Researcher: A phenylalanine in a loop, with a methionine close by, stands out at this site on a DUF3617 domain-containing protein from Alphaproteobacteria.

The target sequence is: MFNMSRSTGLYFLLSCGGLLLTSQAHAFDLNGAWATGADQCSKIFVKKGDKISFAQFSEEFGRGFVVDGNDVRGKTERCTITSRKETGDTIDFQAACASEIMATSTNLRLKILDANSVSRIFTDPAFAGMELTFYRCSM

The starting nanobody is: EVQLVESGGGLVQPGRSLTLSCAASGFIIELSYMGWYRQAPGKQRELVAAILYGKTNYADSVKGRFTISRDNAKNSIYLQMNSLRPEDTALYYCAAALGISFDLYWGQGTQVTVSS

Folding the sequences together gives this model.
């Protein structure tokens, strides 16, 4: 009787404390495809083997991007992340982006809403108060 | 090909109203940041009004006088400018953000002159 009480108490304490603390130790995994509507993923993206690409008329259904390590691909623009800083629920990136007609450096800020959604937050005063939410696609 | 074409500029007297239009082609504006910017002689280009989905933003100097709107069927945005002042004299530009970088595409501009 006495040993059962100590074993039960020890299990309860370990399961509560240990699991809650370890969920905060890892960087948020952005890899994969993200879309402005979770129900629009199959209309925005096409997966062929290991590759995720944009469907031919994806812009009619929403916006999206694909993350693979430091590579971020949009429909017409590709970015390389040059720095990443995660602070609480916010991720700040510096990125070098290029399209067919221009190349630029930019700052990107994401707020983590949950495991499957992020919000693009704008730091430029011209975009202040604006947000664009993206949802993880199951691909 | 992305194009932004502004129209509706002109010479108006102080206190009058004017409507600017920007017709977009090569993308669907409903899903894009769209904005009106202006540049007075000798000054830097500044935000006037912007729209992204259901959210709008205005410069403090135009709040209550200017209204941005969007017509998705015409793929166009508008700037209704009421109670115009000489200080509103500028070249007005339509702008759009299309990519991950949010770098702005610009139209050629339309001149607004507010003078007696």
């Amino acid at each position: 009787m006495f040993n059962m009480s100590r074993s039960t108490g020890l299990y309860f304490l370990l399961s509560c404390g240990g699991l809650l603390l370890t969920s905060q130790a890892h960087a948020f995994d952005l890899n994969g495809a993200w879309a402005t509507g979770a129900d629009q993923c199959s209309k925005i993206f096409v997966k062929k083997g290991d590759k995720i690409s944009f469907a031919q008329f994806s812009e009619e259904f929403g916006r999206g991007f694909v993350v693979d390590g430091n590579d971020v691909r949009g429909k017409t623009e590709r970015c390389t992340i040059t720095s990443r800083k995660e602070t609480g629920d916010t991720i700040d990136f510096q990125a070098a982006c290029a399209s067919e007609i221009m190349a630029t450096s930019t700052n990107l800020r994401l707020k983590i809403l949950d495991a499957n959604s992020v919000s693009r937050i704008f730091t430029d005063p011209a975009f202040a108060g604006m947000e664009l939410t993206f949802y993880r696609c199951s691909m | 090909e992305v194009q932004l074409v502004e129209s509706g500029g002109g010479l108006v007297q102080p206190g009058r109203s004017l409507t600017l239009s920007c017709a977009a082609s090569g993308f669907i504006i409903e899903l894009s940041y769209m904005g009106w910017y202006r540049q007075a002689p000798g000054k830097q280009r500044e935000l006037v009004a912007a729209i992204l989905y259901g959210k709008t933003n205005y410069a403090d100097s135009v709040k209550g006088r200017f209204t941005i709107s969007r017509d998705n069927a015409k793929n166009s945005i508008y700037l209704q400018m009421n109670s115009l002042r000489p200080e509103d004299t500028a070249l007005y530009y339509c702008a759009a953000a299309l990519g991950i970088s949010f770098d702005l595409y610009w139209g050629q501009g339309t001149q607004v002159t507010v003078s007696s």

Modeller: That is target Phe127, numbering sequentially along each chain rather than by an antibody scheme. All structures and outcomes here are computed, not measured. Each candidate carries binder mutations and is compared with the parent sequence, the best design so far.

Researcher: Is the candidate with Leu31→Ile, Tyr33→Phe, Ile100→Ser and Phe102→Met worse at binding than the start?

Modeller: Yes, it is predicted to be worse. In CDR3, Ile100 nestles among target Val72, Arg73, Gly74, Cys79 and Leu108. Serine hydrogen-bonds to target Glu77 but gives up that packing, while Met102 loses contact with target Arg120. Lost hydrophobic burial is a plausible cause, though no mutation is isolated.

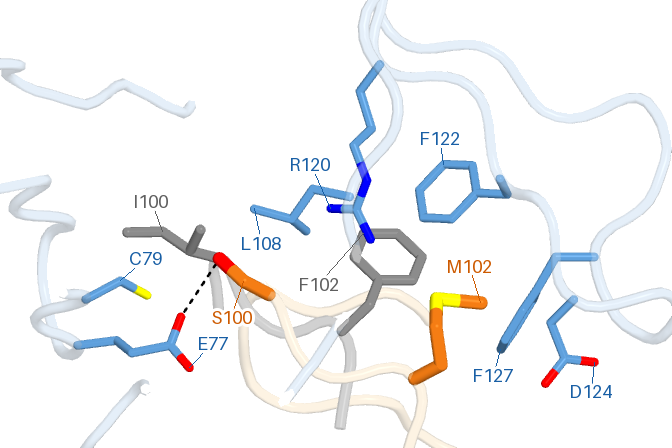
Ile100→Ser and Phe102→Met, with old side chains gray, new ones orange, and target residues including Glu77, Leu108 and Arg120 blue. The close-ups each come from a single predicted structure, whose polar contacts are dashed; only those that persist from model to model count as bonds in the text.

Researcher: Briefly, Ser101→Phe and binding?

Modeller: It greatly impairs predicted binding. This CDR3 serine hydrogen-bonds to target Glu77 and lies against Cys97 and Thr106. With phenylalanine, the binder cannot be placed reliably. The spot probably needs something small and polar.

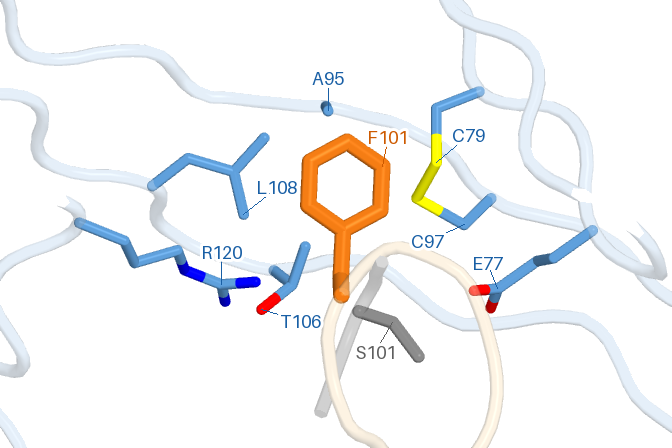
Ser101→Phe laid onto the parent's pose, near target Glu77, Cys97 and Thr106.

Researcher: Does Tyr33→Ala undermine what the parent sequence does well?

Modeller: No, the prediction improves, and Ala33 is carried forward. The CDR1 tyrosine rests on target Phe127 and Met130. Alanine meets target Phe122 and Phe127, and binder Ala50 now reaches Phe127 too. Removing the ring may let that target loop settle closer.

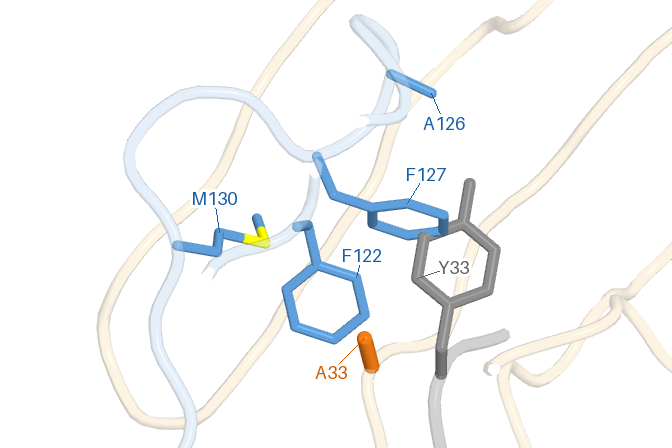
Tyr33→Ala beside target Phe122, Phe127 and Met130.

Researcher: Tell me what Phe27→Asp, Leu31→Tyr, Tyr53→Phe and Lys55→Glu do to affinity.

Modeller: Together they lower predicted affinity. Asp27 gains a salt bridge to target Arg63, Tyr31 and Glu55 hydrogen-bond to the target backbone, and Phe53 stays on target Leu132. However, binder Ile28 leaves target Phe61, and binder Asn57 loses its hydrogen bond to target Ala126. These mixed changes identify no clear cause.

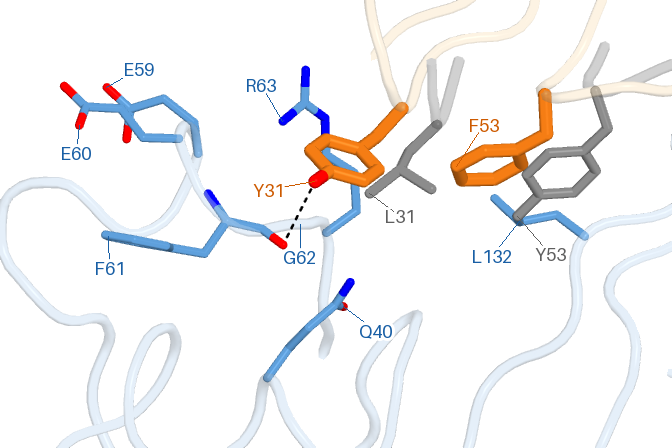
Leu31→Tyr and Tyr53→Phe with target Phe61, Arg63 and Leu132.

Researcher: Is the Ile28→Thr candidate a weaker binder than the parent sequence?

Modeller: No, they are predicted to be comparable, so Ile28 stays. It lies along target Glu59, Glu60 and Phe61. Threonine keeps the Glu60 contact and forms a backbone hydrogen bond with Glu59, perhaps offsetting the reduced packing.

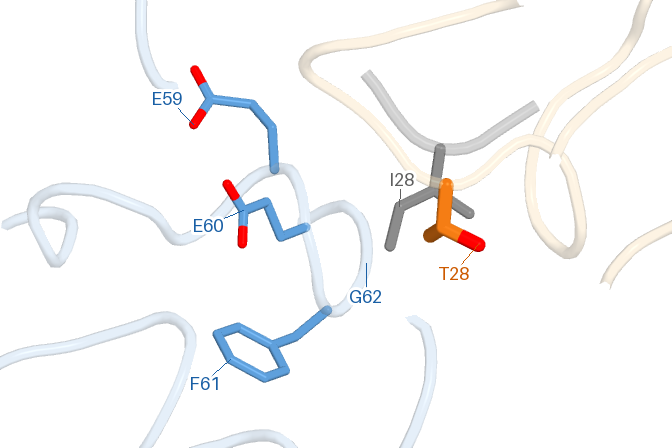
Ile28→Thr beside target Glu59, Glu60 and Phe61.

Researcher: In short, how do Leu31→Phe, Leu52→Tyr, Tyr53→Met and Ile100→Phe affect binding?

Modeller: They severely impair modelled binding, leaving no trustworthy arrangement to inspect. In the parent, the first three positions touch target Gly62, Met130 and Leu132 respectively. A ring at 100 might overfill the space by target Val72 and Cys79, but any of these mutations could contribute.

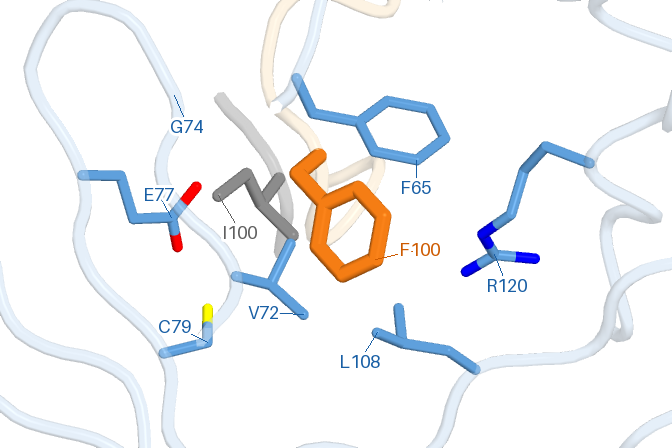
Ile100→Phe with target Val72, Cys79 and Leu108.

Researcher: Does Tyr53→Phe alone undermine the interface?

Modeller: No, it keeps pace in the predictions, though it isn't adopted. Either ring at this CDR2 position leans on target Leu132, suggesting the hydroxyl adds little.

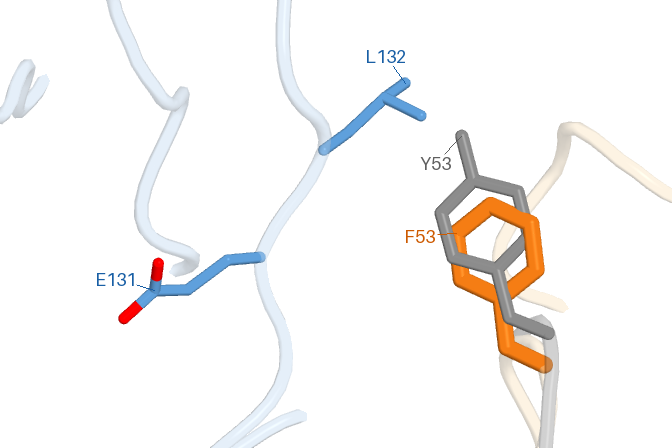
Tyr53→Phe beside target Glu131 and Leu132.

Researcher: Tell me what Leu31→Phe alone does to affinity.

Modeller: It raises predicted affinity greatly and joins the parent sequence. Leucine here in CDR1 contacts only target Gly62, whereas phenylalanine also reaches Thr36, Gln40 and Arg63. The broad ring probably covers surface that leucine cannot. Its earlier appearance alongside other mutations shows how a combination can hide a useful change.

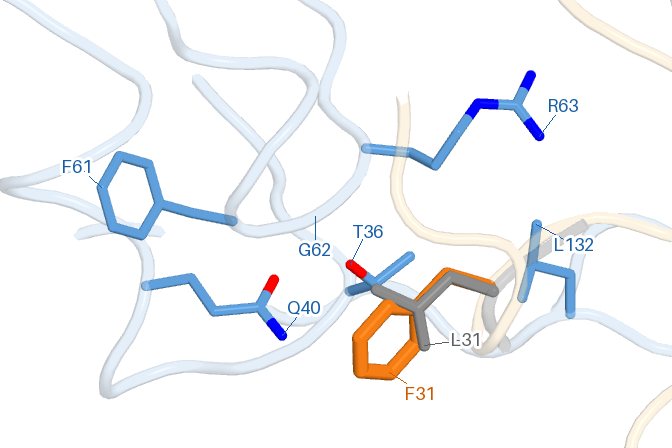
Leu31→Phe among target Thr36, Gln40, Gly62 and Arg63.

Researcher: Is the Ser32→Val candidate worse at binding than this new parent?

Modeller: No, the predictions are similar, and serine stays. Both side chains only graze target Arg63, so swapping polar for nonpolar seems to matter little here.

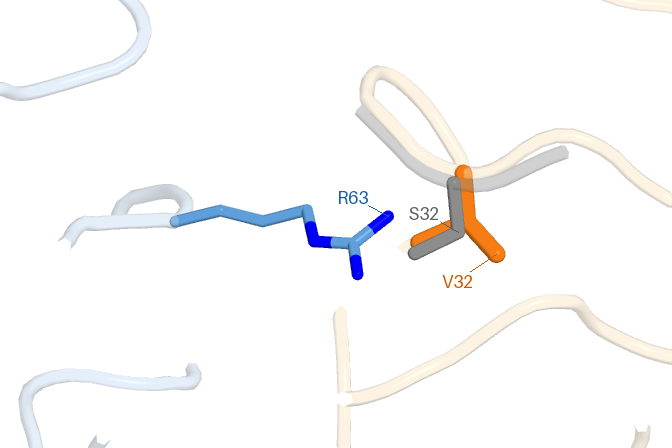
Ser32→Val next to target Arg63.

Researcher: Briefly, Ala33→Pro and binding?

Modeller: No appreciable effect is predicted, and alanine remains. Proline, also compact, keeps the contacts with target Phe122 and Phe127. Binder Ser32 gains a hydrogen bond to target Arg63, while binder Ile100 loses its backbone bond to target Arg120.

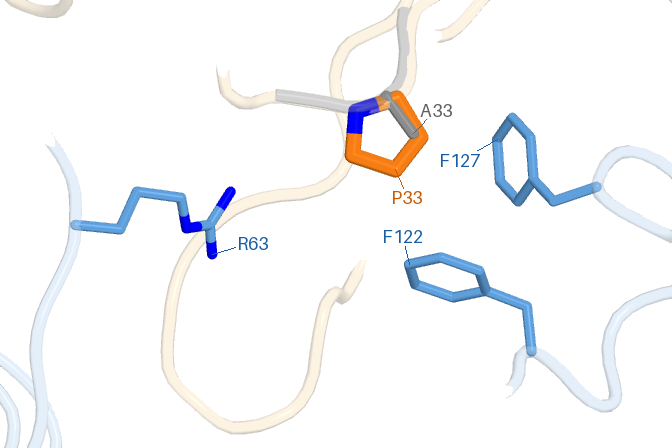
Ala33→Pro with target Arg63, Phe122 and Phe127.

Researcher: Does Tyr53→Leu undermine what the parent sequence achieves?

Modeller: No, it is predicted to hold level, so the parent stands. Leucine merely brushes target Glu131 and Leu132, but binder Phe31 now reaches Leu132, possibly making up for the tyrosine's packing there.

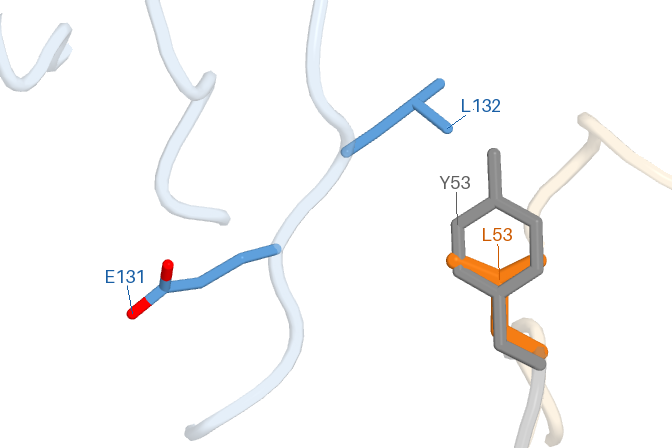
Tyr53→Leu beside target Glu131 and Leu132.

Researcher: Tell me what Asn57→Phe does to affinity.

Modeller: It lowers predicted affinity sharply. This CDR2 asparagine hydrogen-bonds to the backbone of target Ala126 and Ala128 and touches Met130. Phenylalanine only rests against Ala126, and binder Ala33 and Leu104 lose contact with target Phe127. The amide probably positions that loop through bonds a phenyl ring cannot make.

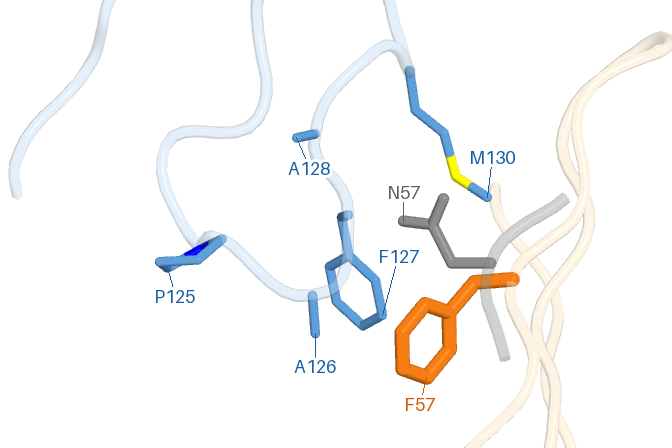
Asn57→Phe with target Ala126, Phe127, Ala128 and Met130.

Researcher: Does the Gly26→Ser candidate bind less well?

Modeller: No, computed binding is comparable, and glycine is retained. Either residue only skims target Glu59 and Glu60, consistent with a peripheral position.

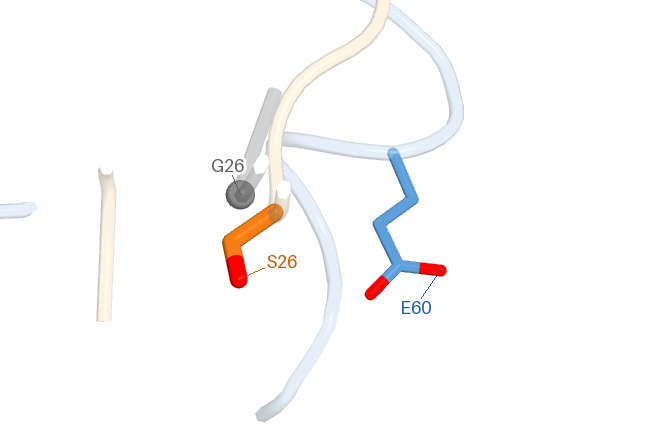
Gly26→Ser near target Glu60.

Researcher: In brief, what do Ser32→Val, Tyr53→Leu, Gly99→Gln and Asp103→Tyr do to binding?

Modeller: They improve predicted binding, and all four are carried forward. Val32 now presses on target Arg63, while Leu53 makes little contact. In CDR3, Gln99 hydrogen-bonds to target Thr76 and lies against Glu77, where glycine offers almost nothing. Tyr103 removes a negative charge near that same glutamate and meets target Ile101 and Met102. Since the first two mutations are neutral individually, the CDR3 pair is the likelier source, though neither is tested alone.

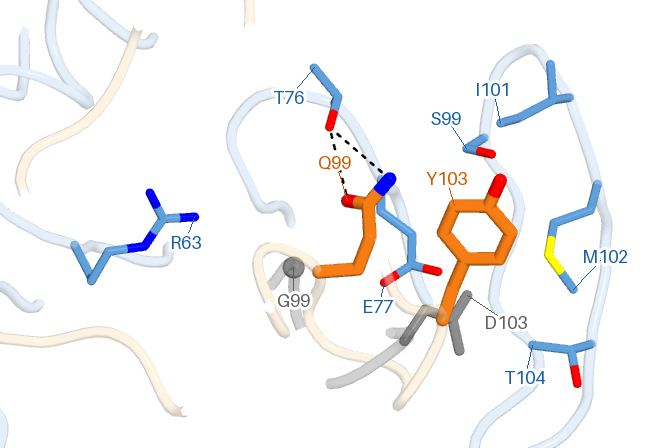
Gly99→Gln and Asp103→Tyr with target Thr76, Glu77, Ile101 and Met102.

Researcher: Do Ile28→His, Ala33→Leu, Leu53→His and Leu98→Gly undermine that parent?

Modeller: Yes, they undermine predicted binding badly. Of isoleucine's contacts from target Glu59 to Gly62, His28 keeps only Glu60. Gly98 loses both packing and a backbone hydrogen bond with target Arg63, and His53 finds no stable partner. Leu33 still touches target Phe122 and Phe127. The blame cannot be assigned to one mutation.

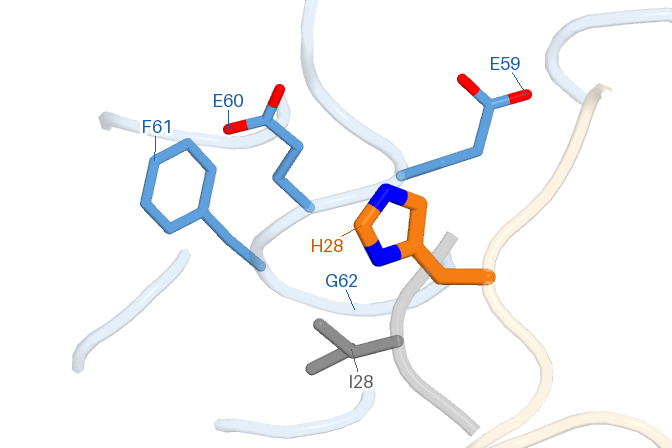
Ile28→His beside target Glu59, Glu60, Phe61 and Gly62.

Researcher: Tell me what Tyr105→Leu does to affinity.

Modeller: It leaves expected affinity about unchanged and isn't kept. This CDR3 tyrosine hardly reaches target Thr76, and leucine makes no consistent contact, so there seems little to lose.

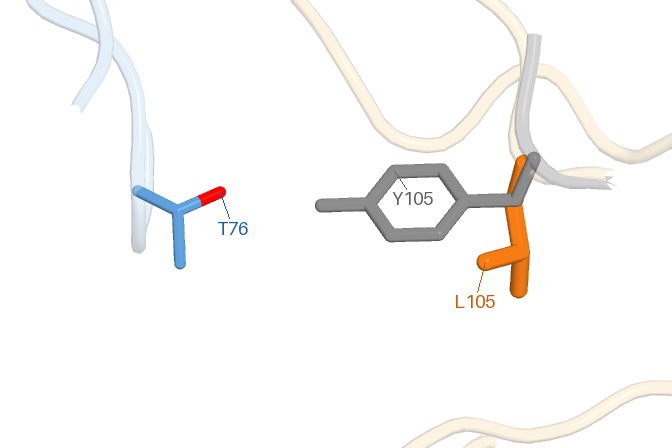
Tyr105→Leu near target Thr76.

Researcher: Is the Ala33→Trp candidate worse at binding than the parent sequence?

Modeller: Yes, it is predicted to be far worse. Tryptophan touches target Ala126, Phe127 and Met130 but loses Phe122, and binder Phe27 and Ile28 change their contacts around target Glu59. As with the original tyrosine, bulk here probably prevents a close fit.

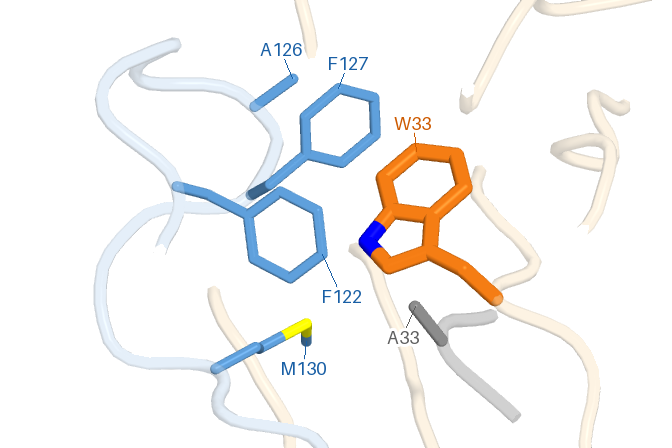
Ala33→Trp with target Phe122, Ala126, Phe127 and Met130.

Researcher: Which candidate is best overall?

Modeller: The one combining Leu31→Phe, Ser32→Val, Tyr33→Ala, Tyr53→Leu, Gly99→Gln and Asp103→Tyr. It ranks far above the start, with a confidently predicted interface.

Its sequence is: EVQLVESGGGLVQPGRSLTLSCAASGFIIEFVAMGWYRQAPGKQRELVAAILLGKTNYADSVKGRFTISRDNAKNSIYLQMNSLRPEDTALYYCAAALQISFYLYWGQGTQVTVSS

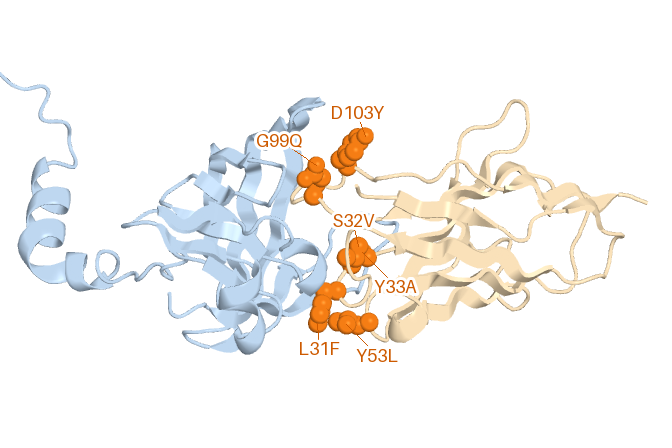
The whole final complex, with the target pale blue, the binder pale orange and side chains that differ from the start as orange spheres.

Researcher: What does this target want from a binder?

Modeller: The predictions favor phenylalanine at binder position 31 and a compact residue, alanine or proline, at 33 against target Phe122 and Phe127. They also favor Asn57, bonding to that loop's backbone, and a small, polar Ser101 beside target Glu77.

With less certainty, because the evidence comes from combined mutations, they favor aliphatic Ile100 by target Val72 and Cys79, Leu98 on target Arg63, Gln99 reaching target Thr76, and an uncharged aromatic at 103 against target Ile101 and Met102. Binder positions 26, 28, 32, 53 and 105 tolerate the single mutations tried.

The changes to avoid are large rings at 33, 57 or 101, and probably also serine or phenylalanine at 100 or a negative charge close to target Glu77.